# Substitutions in a minibinder against a PadR family regulator

An arginine on one of the target's helices stands out at this site, offering a binder positive charge, hydrogen-bond donors and a long side chain to pack against. The target is a PadR family transcriptional regulator from Actinomycetota, and the design is an 83-residue minibinder.

Target sequence: MRSPQQGLLLGEWACLGIIYPAPTHGFAVAAHLKPAGDIGRVWSLSRALTYRSLEQLASRDYIRPIGEEPGIAGGNRTILAATRTGRAQLRTWLGTPVAHLRDLRSELLLKLILAEHCGVDMEPMLLQQRAHIEQMAAAITAQSDPTAQSDPTATSGSAATSNPAAPTDVVALWRSESSNAALRFVDRLLSL

Starting binder: SEEEGFKELKKLLKEIYKLAFKIDSNTGMDVGDHVDELEALVDVAMDLIKNPNKYGPEERKKKIEEAIEKSKKLLEKLKKIAQ

Co-folded model of the target and the binder:
């Protein structure tokens, strides 16, 4: 079992965000997280993993049962509500910029879709996210600049004649292209 | 009946959660004390469900009725805040 000090997995955050606005049955959470579901189109979970995620949330006191429907065939229907602690944790997580470029497609999109479901204004986080991506893009460009690694006394003509071709760093290229695309996306969201 | 009482209590608790969370989300007003009161009522309800032999039938009926009455009052408080 993961330590209570560890952060939640994305599927666990998704479950908490689905429950955040109002009490919800576990099977309704699972329906949102099917691949064709409104949340699952960004981040899907199997039914088994959905219920495992709900167990993790309950163990952290982020959700709790508030009722059951006994006698219904096929199993009990537990009604779950977010706790005060769980609501605060979700708001904090939604307000935190995504730390790594590789996670922008998954975690950023998930935060945005959940924020709409929860009614949370994401403009402050998006401003921070843009600044963070700008810093990453600048760092990638500085590391990839062959002129910065060349003789600083050389003029443009001399630097070109003395400069051996460096292999293309496809990882740095990918990161540069991805960060620029992410900046355009975030700028578009902020102008809405 | 006890079953009917639990049905009514469950309906009230769900309605209270929905309204409290809507106020919290839409207005930013602090409803923490109201959510604490709500969670105490949920604790009573869950204790009765999980421990069917802890109390006798008359005491169970009384606890359900008290929880319903308290839930109705809490809901009315929140409705006034939401106005």

None of these binders has been made or tested, so all structures and binding effects are predictions.

That arginine is target R87, with R84 and R91 nearby. The site also takes in strand residues, including R64, I66 and I79, and a loop containing P21, A22 and P23. The binder faces them mainly with helices 1 and 2. Each step makes one substitution in the baseline, meaning the best design so far.

## Step 1: D24→Y

Under D24→Y, predicted binding to the target is far worse. On binder helix 1, D24 forms salt bridges with target R87 and R91. Tyrosine replaces the negative charge with a bulky ring, and the variant has no reliable bound structure. Either charge or size could be responsible. The starting design remains the baseline.

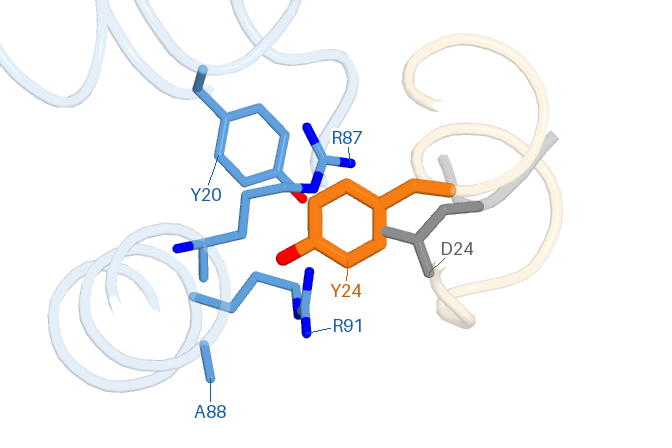
D24→Y overlaid on the earlier pose, with the old side chain in gray, the new one in orange, and target Y20, R87, A88 and R91 in blue. In every panel, a dashed line is a polar contact in that particular model; the discussion ignores those that don't recur across predictions.

## Step 2: F21→L

If F21→L goes ahead, the baseline is expected to be much the better binder. F21, on binder helix 1, rests against target R87 and hydrogen-bonds to it through the backbone. The leucine variant cannot be placed with confidence. Since leucine has the same backbone groups, the likelier loss is the broad aromatic face. F21 stays.

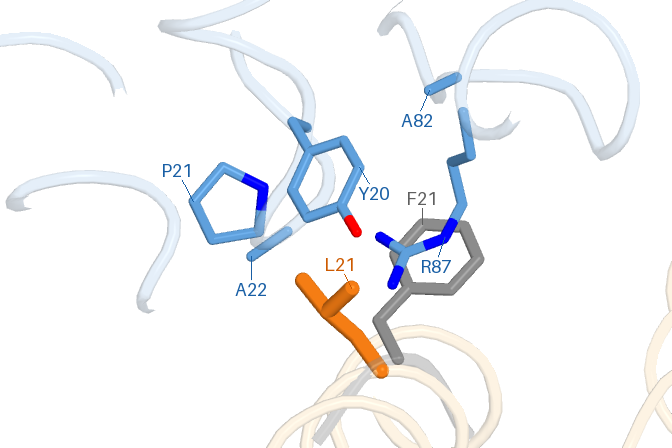
F21→L overlaid on the earlier pose, among target Y20, P21, A22, A82 and R87.

## Step 3: D43→N

Following D43→N, modelled binding is sharply reduced. D43 on binder helix 2 makes a salt bridge with target R64, and with asparagine no convincing complex emerges. The amide is nearly the same size as the acid but neutral, which suggests that the charge matters here. The substitution is dropped.

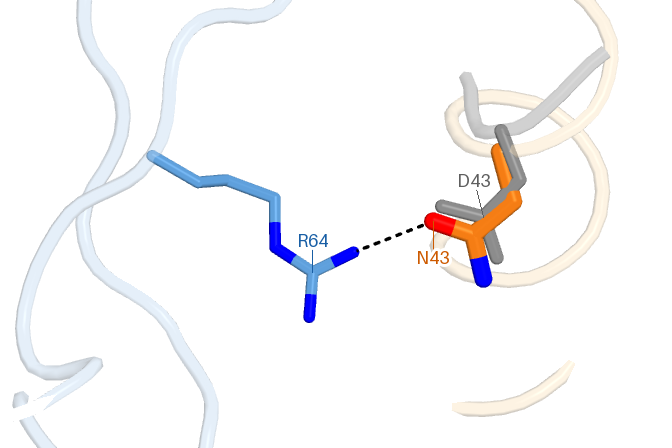
D43→N beside target R64.

## Step 4: M46→E

M46→E: a far worse binder by prediction. M46, on binder helix 2, lies against target strand residues P65 and I66. The glutamate variant's placement is uncertain, but burying a carboxylate against these nonpolar side chains would probably strip away its water with little in return. Methionine is kept.

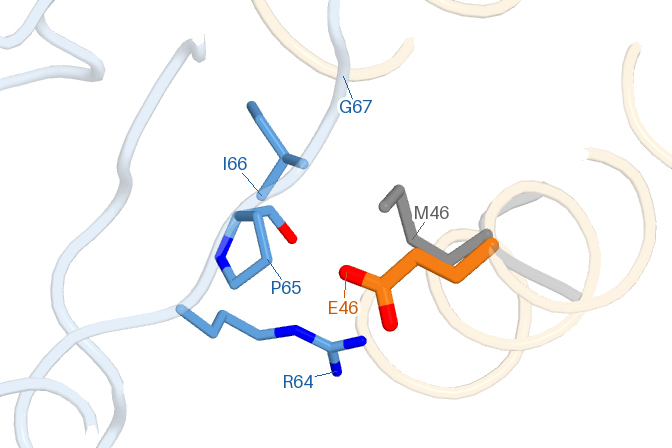
M46→E overlaid on the earlier pose, along target R64, P65, I66 and G67.

## Step 5: M46→Q

Predicted affinity following M46→Q falls steeply relative to the baseline. Glutamine is uncharged and about as long as methionine, yet the packing on target P65 and I66 gives way to no dependable pose. Taken with glutamate, this points to a need for a nonpolar side chain, and M46 stays.

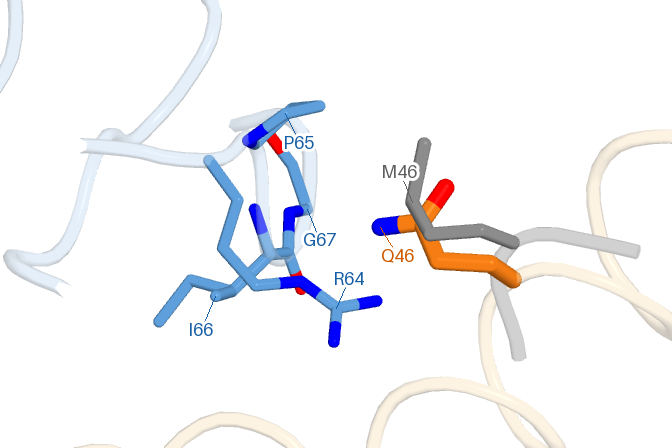
M46→Q next to target R64, P65, I66 and G67.

## Step 6: S25→K

Under S25→K, computed binding is much worse. In this baseline, S25 on binder helix 1 hydrogen-bonds to target R87. Lysine is longer and positively charged, but without a trustworthy structure of the variant, the contacts cannot say why it fares badly in this sequence. The baseline is unchanged.

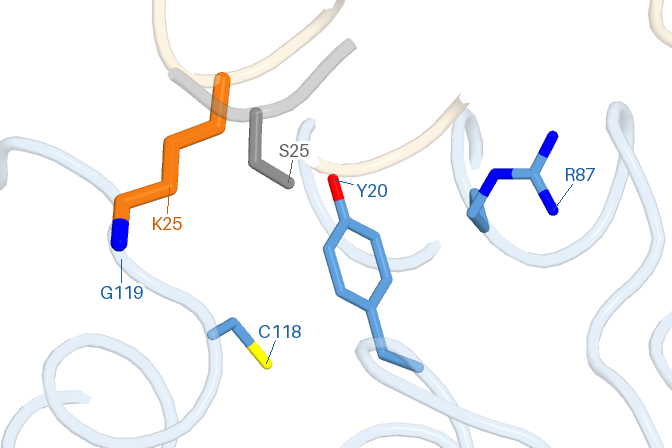
S25→K with target Y20, R87, C118 and G119.

## Step 7: D43→W

If D43→W is made, the baseline is predicted to remain the better binder by a wide margin. Tryptophan cannot reproduce the aspartate's salt bridge with target R64. An indole can stack on arginine in principle, but no credible bound arrangement appears here, and the substitution is set aside.

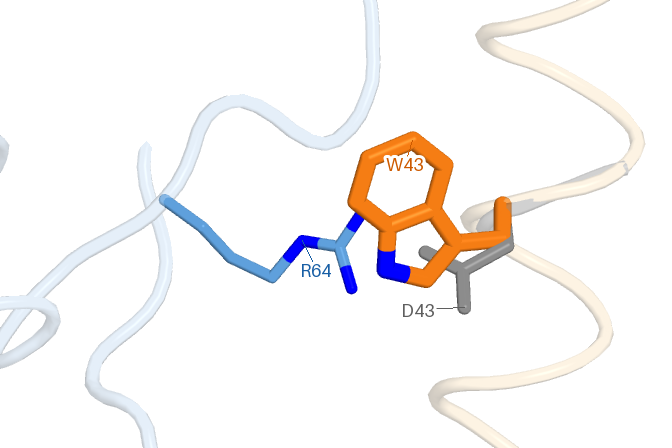
D43→W overlaid on the earlier pose, beside target R64.

## Step 8: K18→A

Following K18→A, predicted binding is essentially unaltered. K18 on binder helix 1 leans on target A22, whereas alanine only grazes the loop at P21, A22 and P23. Neither the lysine's charge nor its length seems to contribute much. With no clear gain, the baseline keeps K18.

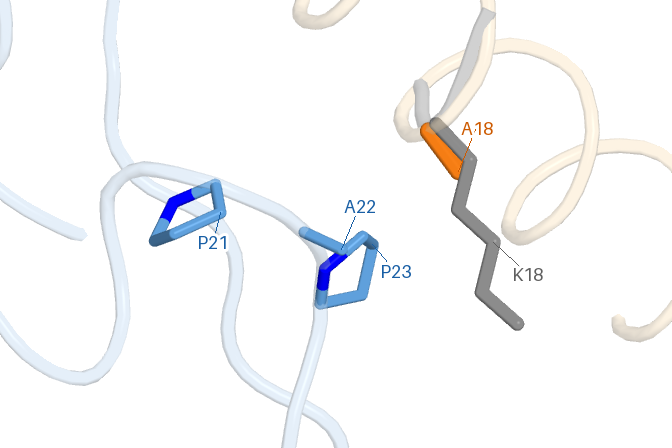
K18→A facing target P21, A22 and P23.

## Step 9: S25→I

S25→I: a much weaker binder in the model. Isoleucine is branched and has no hydroxyl for the serine's hydrogen bond to target R87. It may fit poorly here, although the variant's position on the target is too uncertain to establish a cause. It is not carried forward.

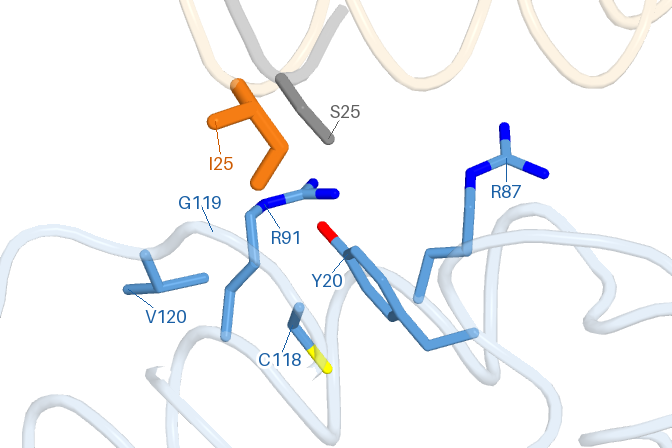
S25→I among target Y20, R87, R91, C118, G119 and V120.

## Step 10: V42→E

With the baseline as reference, expected affinity following V42→E decreases greatly. V42 on binder helix 2 nestles against target R64 and I66. Glutamate could in theory pair with the arginine, but no well-defined complex results. Plausibly, it spoils a nonpolar contact while crowding more negative charge beside binder D43. Valine stays.

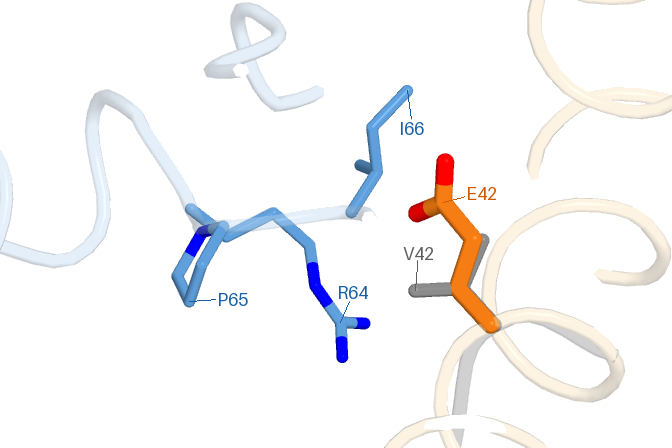
V42→E overlaid on the earlier pose, against target R64, P65 and I66.

## Step 11: D24→N

Under D24→N, binding is predicted to be far poorer. Asparagine preserves the aspartate's shape but cannot form its salt bridges with target R87 and R91, and the bound pose becomes unreliable. Both neutral replacements, one small and one large, fare badly, so lost charge is the simplest explanation. D24 is retained.

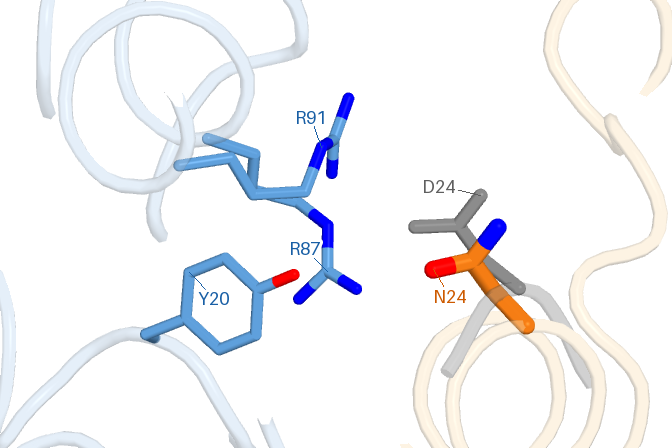
D24→N overlaid on the earlier pose, near target Y20, R87 and R91.

## Step 12: Y17→L

If Y17→L goes ahead, the baseline is computed to bind far better than the variant. Y17 on binder helix 1 spans target P23, I66 and A81, a nonpolar patch where loop and strands meet. Leucine yields no secure placement, perhaps because it lacks the reach to cover that patch. Y17 stays.

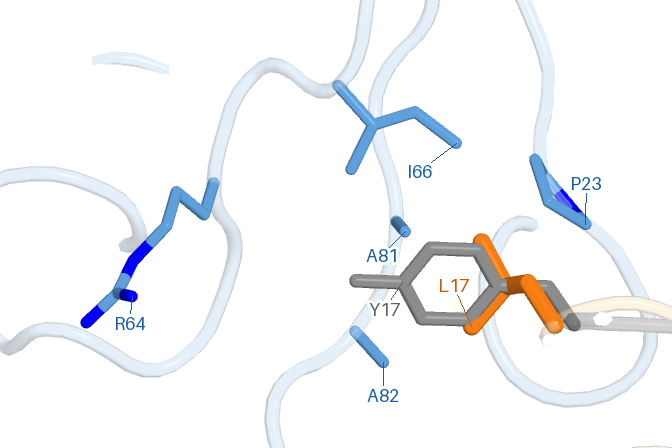
Y17→L with target P23, R64, I66, A81 and A82.

## Step 13: D43→E

Following D43→E, modelled binding is greatly reduced. Glutamate keeps the charge that pairs with target R64 and adds just one methylene, yet the complex is no longer predicted with confidence. Alongside the asparagine and tryptophan results, this suggests that the position needs both the charge and the short reach of aspartate, which is kept.

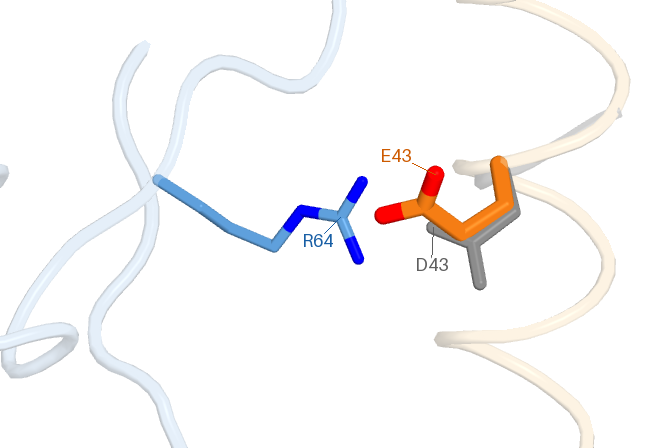
D43→E overlaid on the earlier pose, beside target R64.

## Step 14: Y17→V

Y17→V: a far poorer predicted binder. Valine is smaller still than leucine and less favorable in a helix. It probably cannot replace the ring's contact with target P23, I66 and A81, though there is no reliable pose to inspect. The baseline holds.

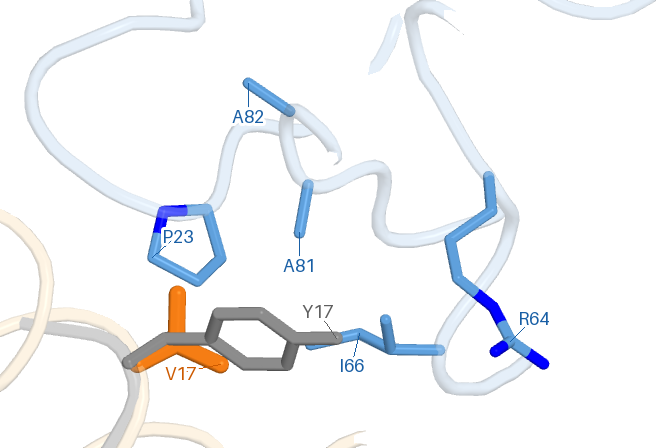
Y17→V overlaid on the earlier pose, facing target P23, R64, I66, A81 and A82.

## Step 15: Y17→F

Computed affinity following Y17→F drops far below that of the baseline. Phenylalanine retains the ring that covers target P23, I66 and A81, but even this variant finds no convincing position. The hydroxyl therefore seems to matter, and its absence may also hurt leucine and valine. The tyrosine's contacts show only packing and do not explain why. Y17 remains.

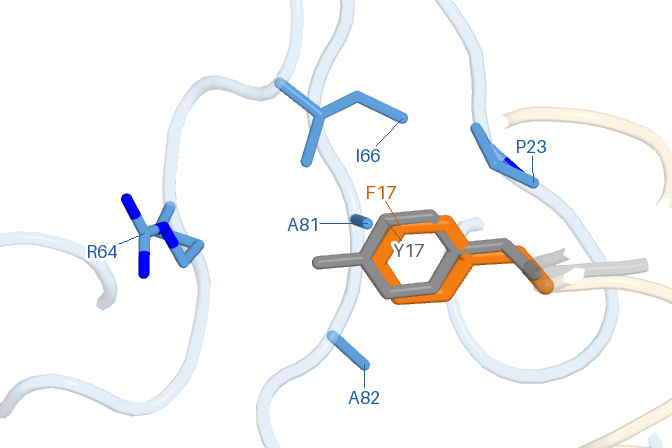
Y17→F among target P23, R64, I66, A81 and A82.

## Step 16: K10→L

Under K10→L, predicted binding is far better. K10 on binder helix 1 hydrogen-bonds to the backbone of target E68 and touches I79. Leucine gives up that bond and lies against I66, G67, E69 and I79. A compact hydrophobic side chain likely suits the two isoleucines better than a charged one does.

Farther along the helix, binder F21 gains contact with target Y20, while the hydrogen bonds to target R87 from the F21 backbone and from S25 disappear. K10→L becomes part of the baseline.

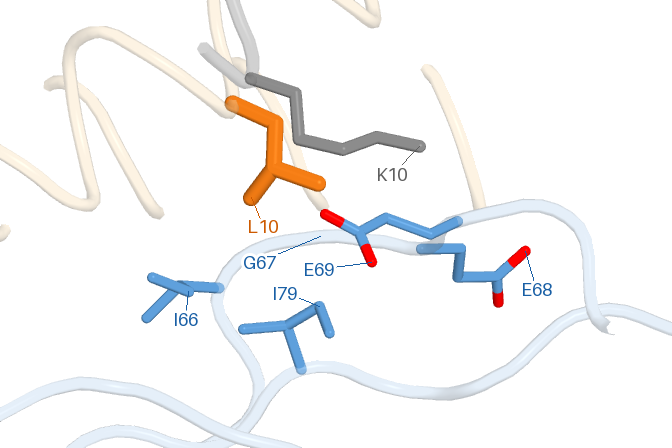
K10→L against target I66, G67, E68, E69 and I79.

## Step 17: V35→Q

If V35→Q is added, the baseline carrying L10 is predicted to be far outperformed as a binder. V35 on binder helix 2 scarcely reaches target R84 and R87. Glutamine runs alongside R84 and hydrogen-bonds to R87, so its extra length and polar amide appear well matched to these arginines.

Binder I49 also picks up packing against target G67 and E68, which may contribute. The baseline now carries K10→L and V35→Q.

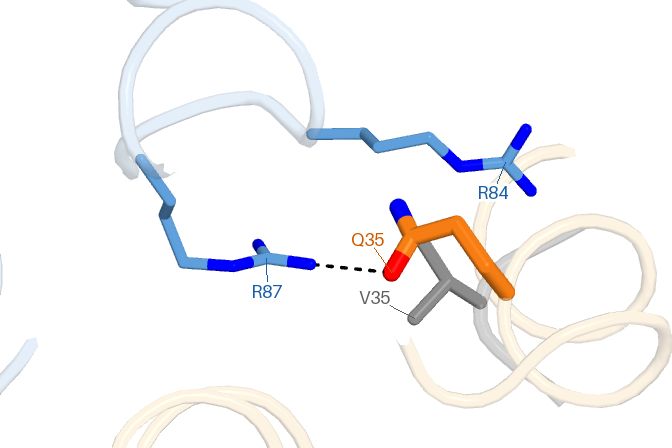
V35→Q with target R84 and R87.

## Step 18: S25→K

Following S25→K on this baseline, predicted binding is enhanced. S25 has already lost its hydrogen bond to target R87 and only brushes Y20. Lysine extends to a target loop, where it hydrogen-bonds to the backbone of G119 and packs against V120. The substitution is kept.

The same substitution is predicted to be far worse in step 6. One reading is that serine now has little left to lose, while L10 and Q35 hold the binder where lysine can reach the loop. These steps do not separate which of the two makes the difference.

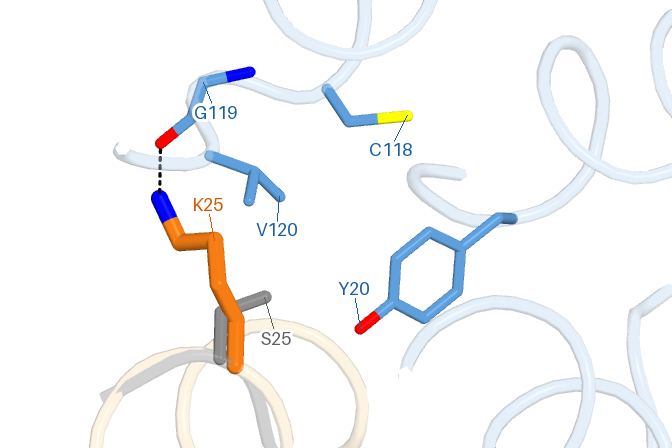
S25→K beside target Y20, C118, G119 and V120.

## What this target wants from a binder

The best design overall combines K10→L, V35→Q and S25→K. It has a confidently modelled interface and is predicted to bind far better than the start.

Final binder: SEEEGFKELLKLLKEIYKLAFKIDKNTGMDVGDHQDELEALVDVAMDLIKNPNKYGPEERKKKIEEAIEKSKKLLEKLKKIAQ

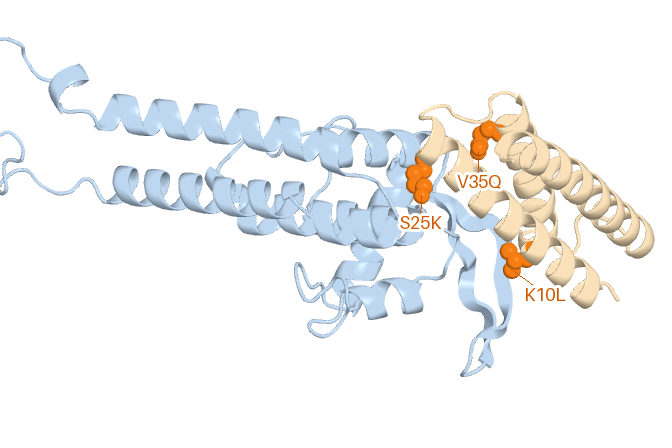
The whole final complex, with the target in pale blue, the binder in pale orange and the side chains that differ from the start as orange spheres.

The predictions favor hydrophobic cover around target I66, supplied by binder L10, Y17, V42 and M46. Position 17 prefers tyrosine specifically, over even phenylalanine. Binder F21 prefers its ring to leucine and ends up against target Y20 and P21.

Around that patch, they favor acidic or polar partners for the target's arginines. Binder D43 and E39 pair with R64, D30 and D36 pair with R84, and Q35 hydrogen-bonds to R87, although no step probes D30, D36 or E39. Aspartate is also favored at binder position 24, on the evidence of the starting design; in the final model it packs against R87 without its earlier salt bridges. Lysine at binder position 25 helps with L10 and Q35 in place, while position 18 tolerates alanine.

The predictions argue against neutralizing binder D24, changing the charge or length of D43, trimming Y17 or F21, and putting glutamate at 42 or a polar side chain at 46. They also caution against assuming that a substitution's effect in one baseline will hold in another.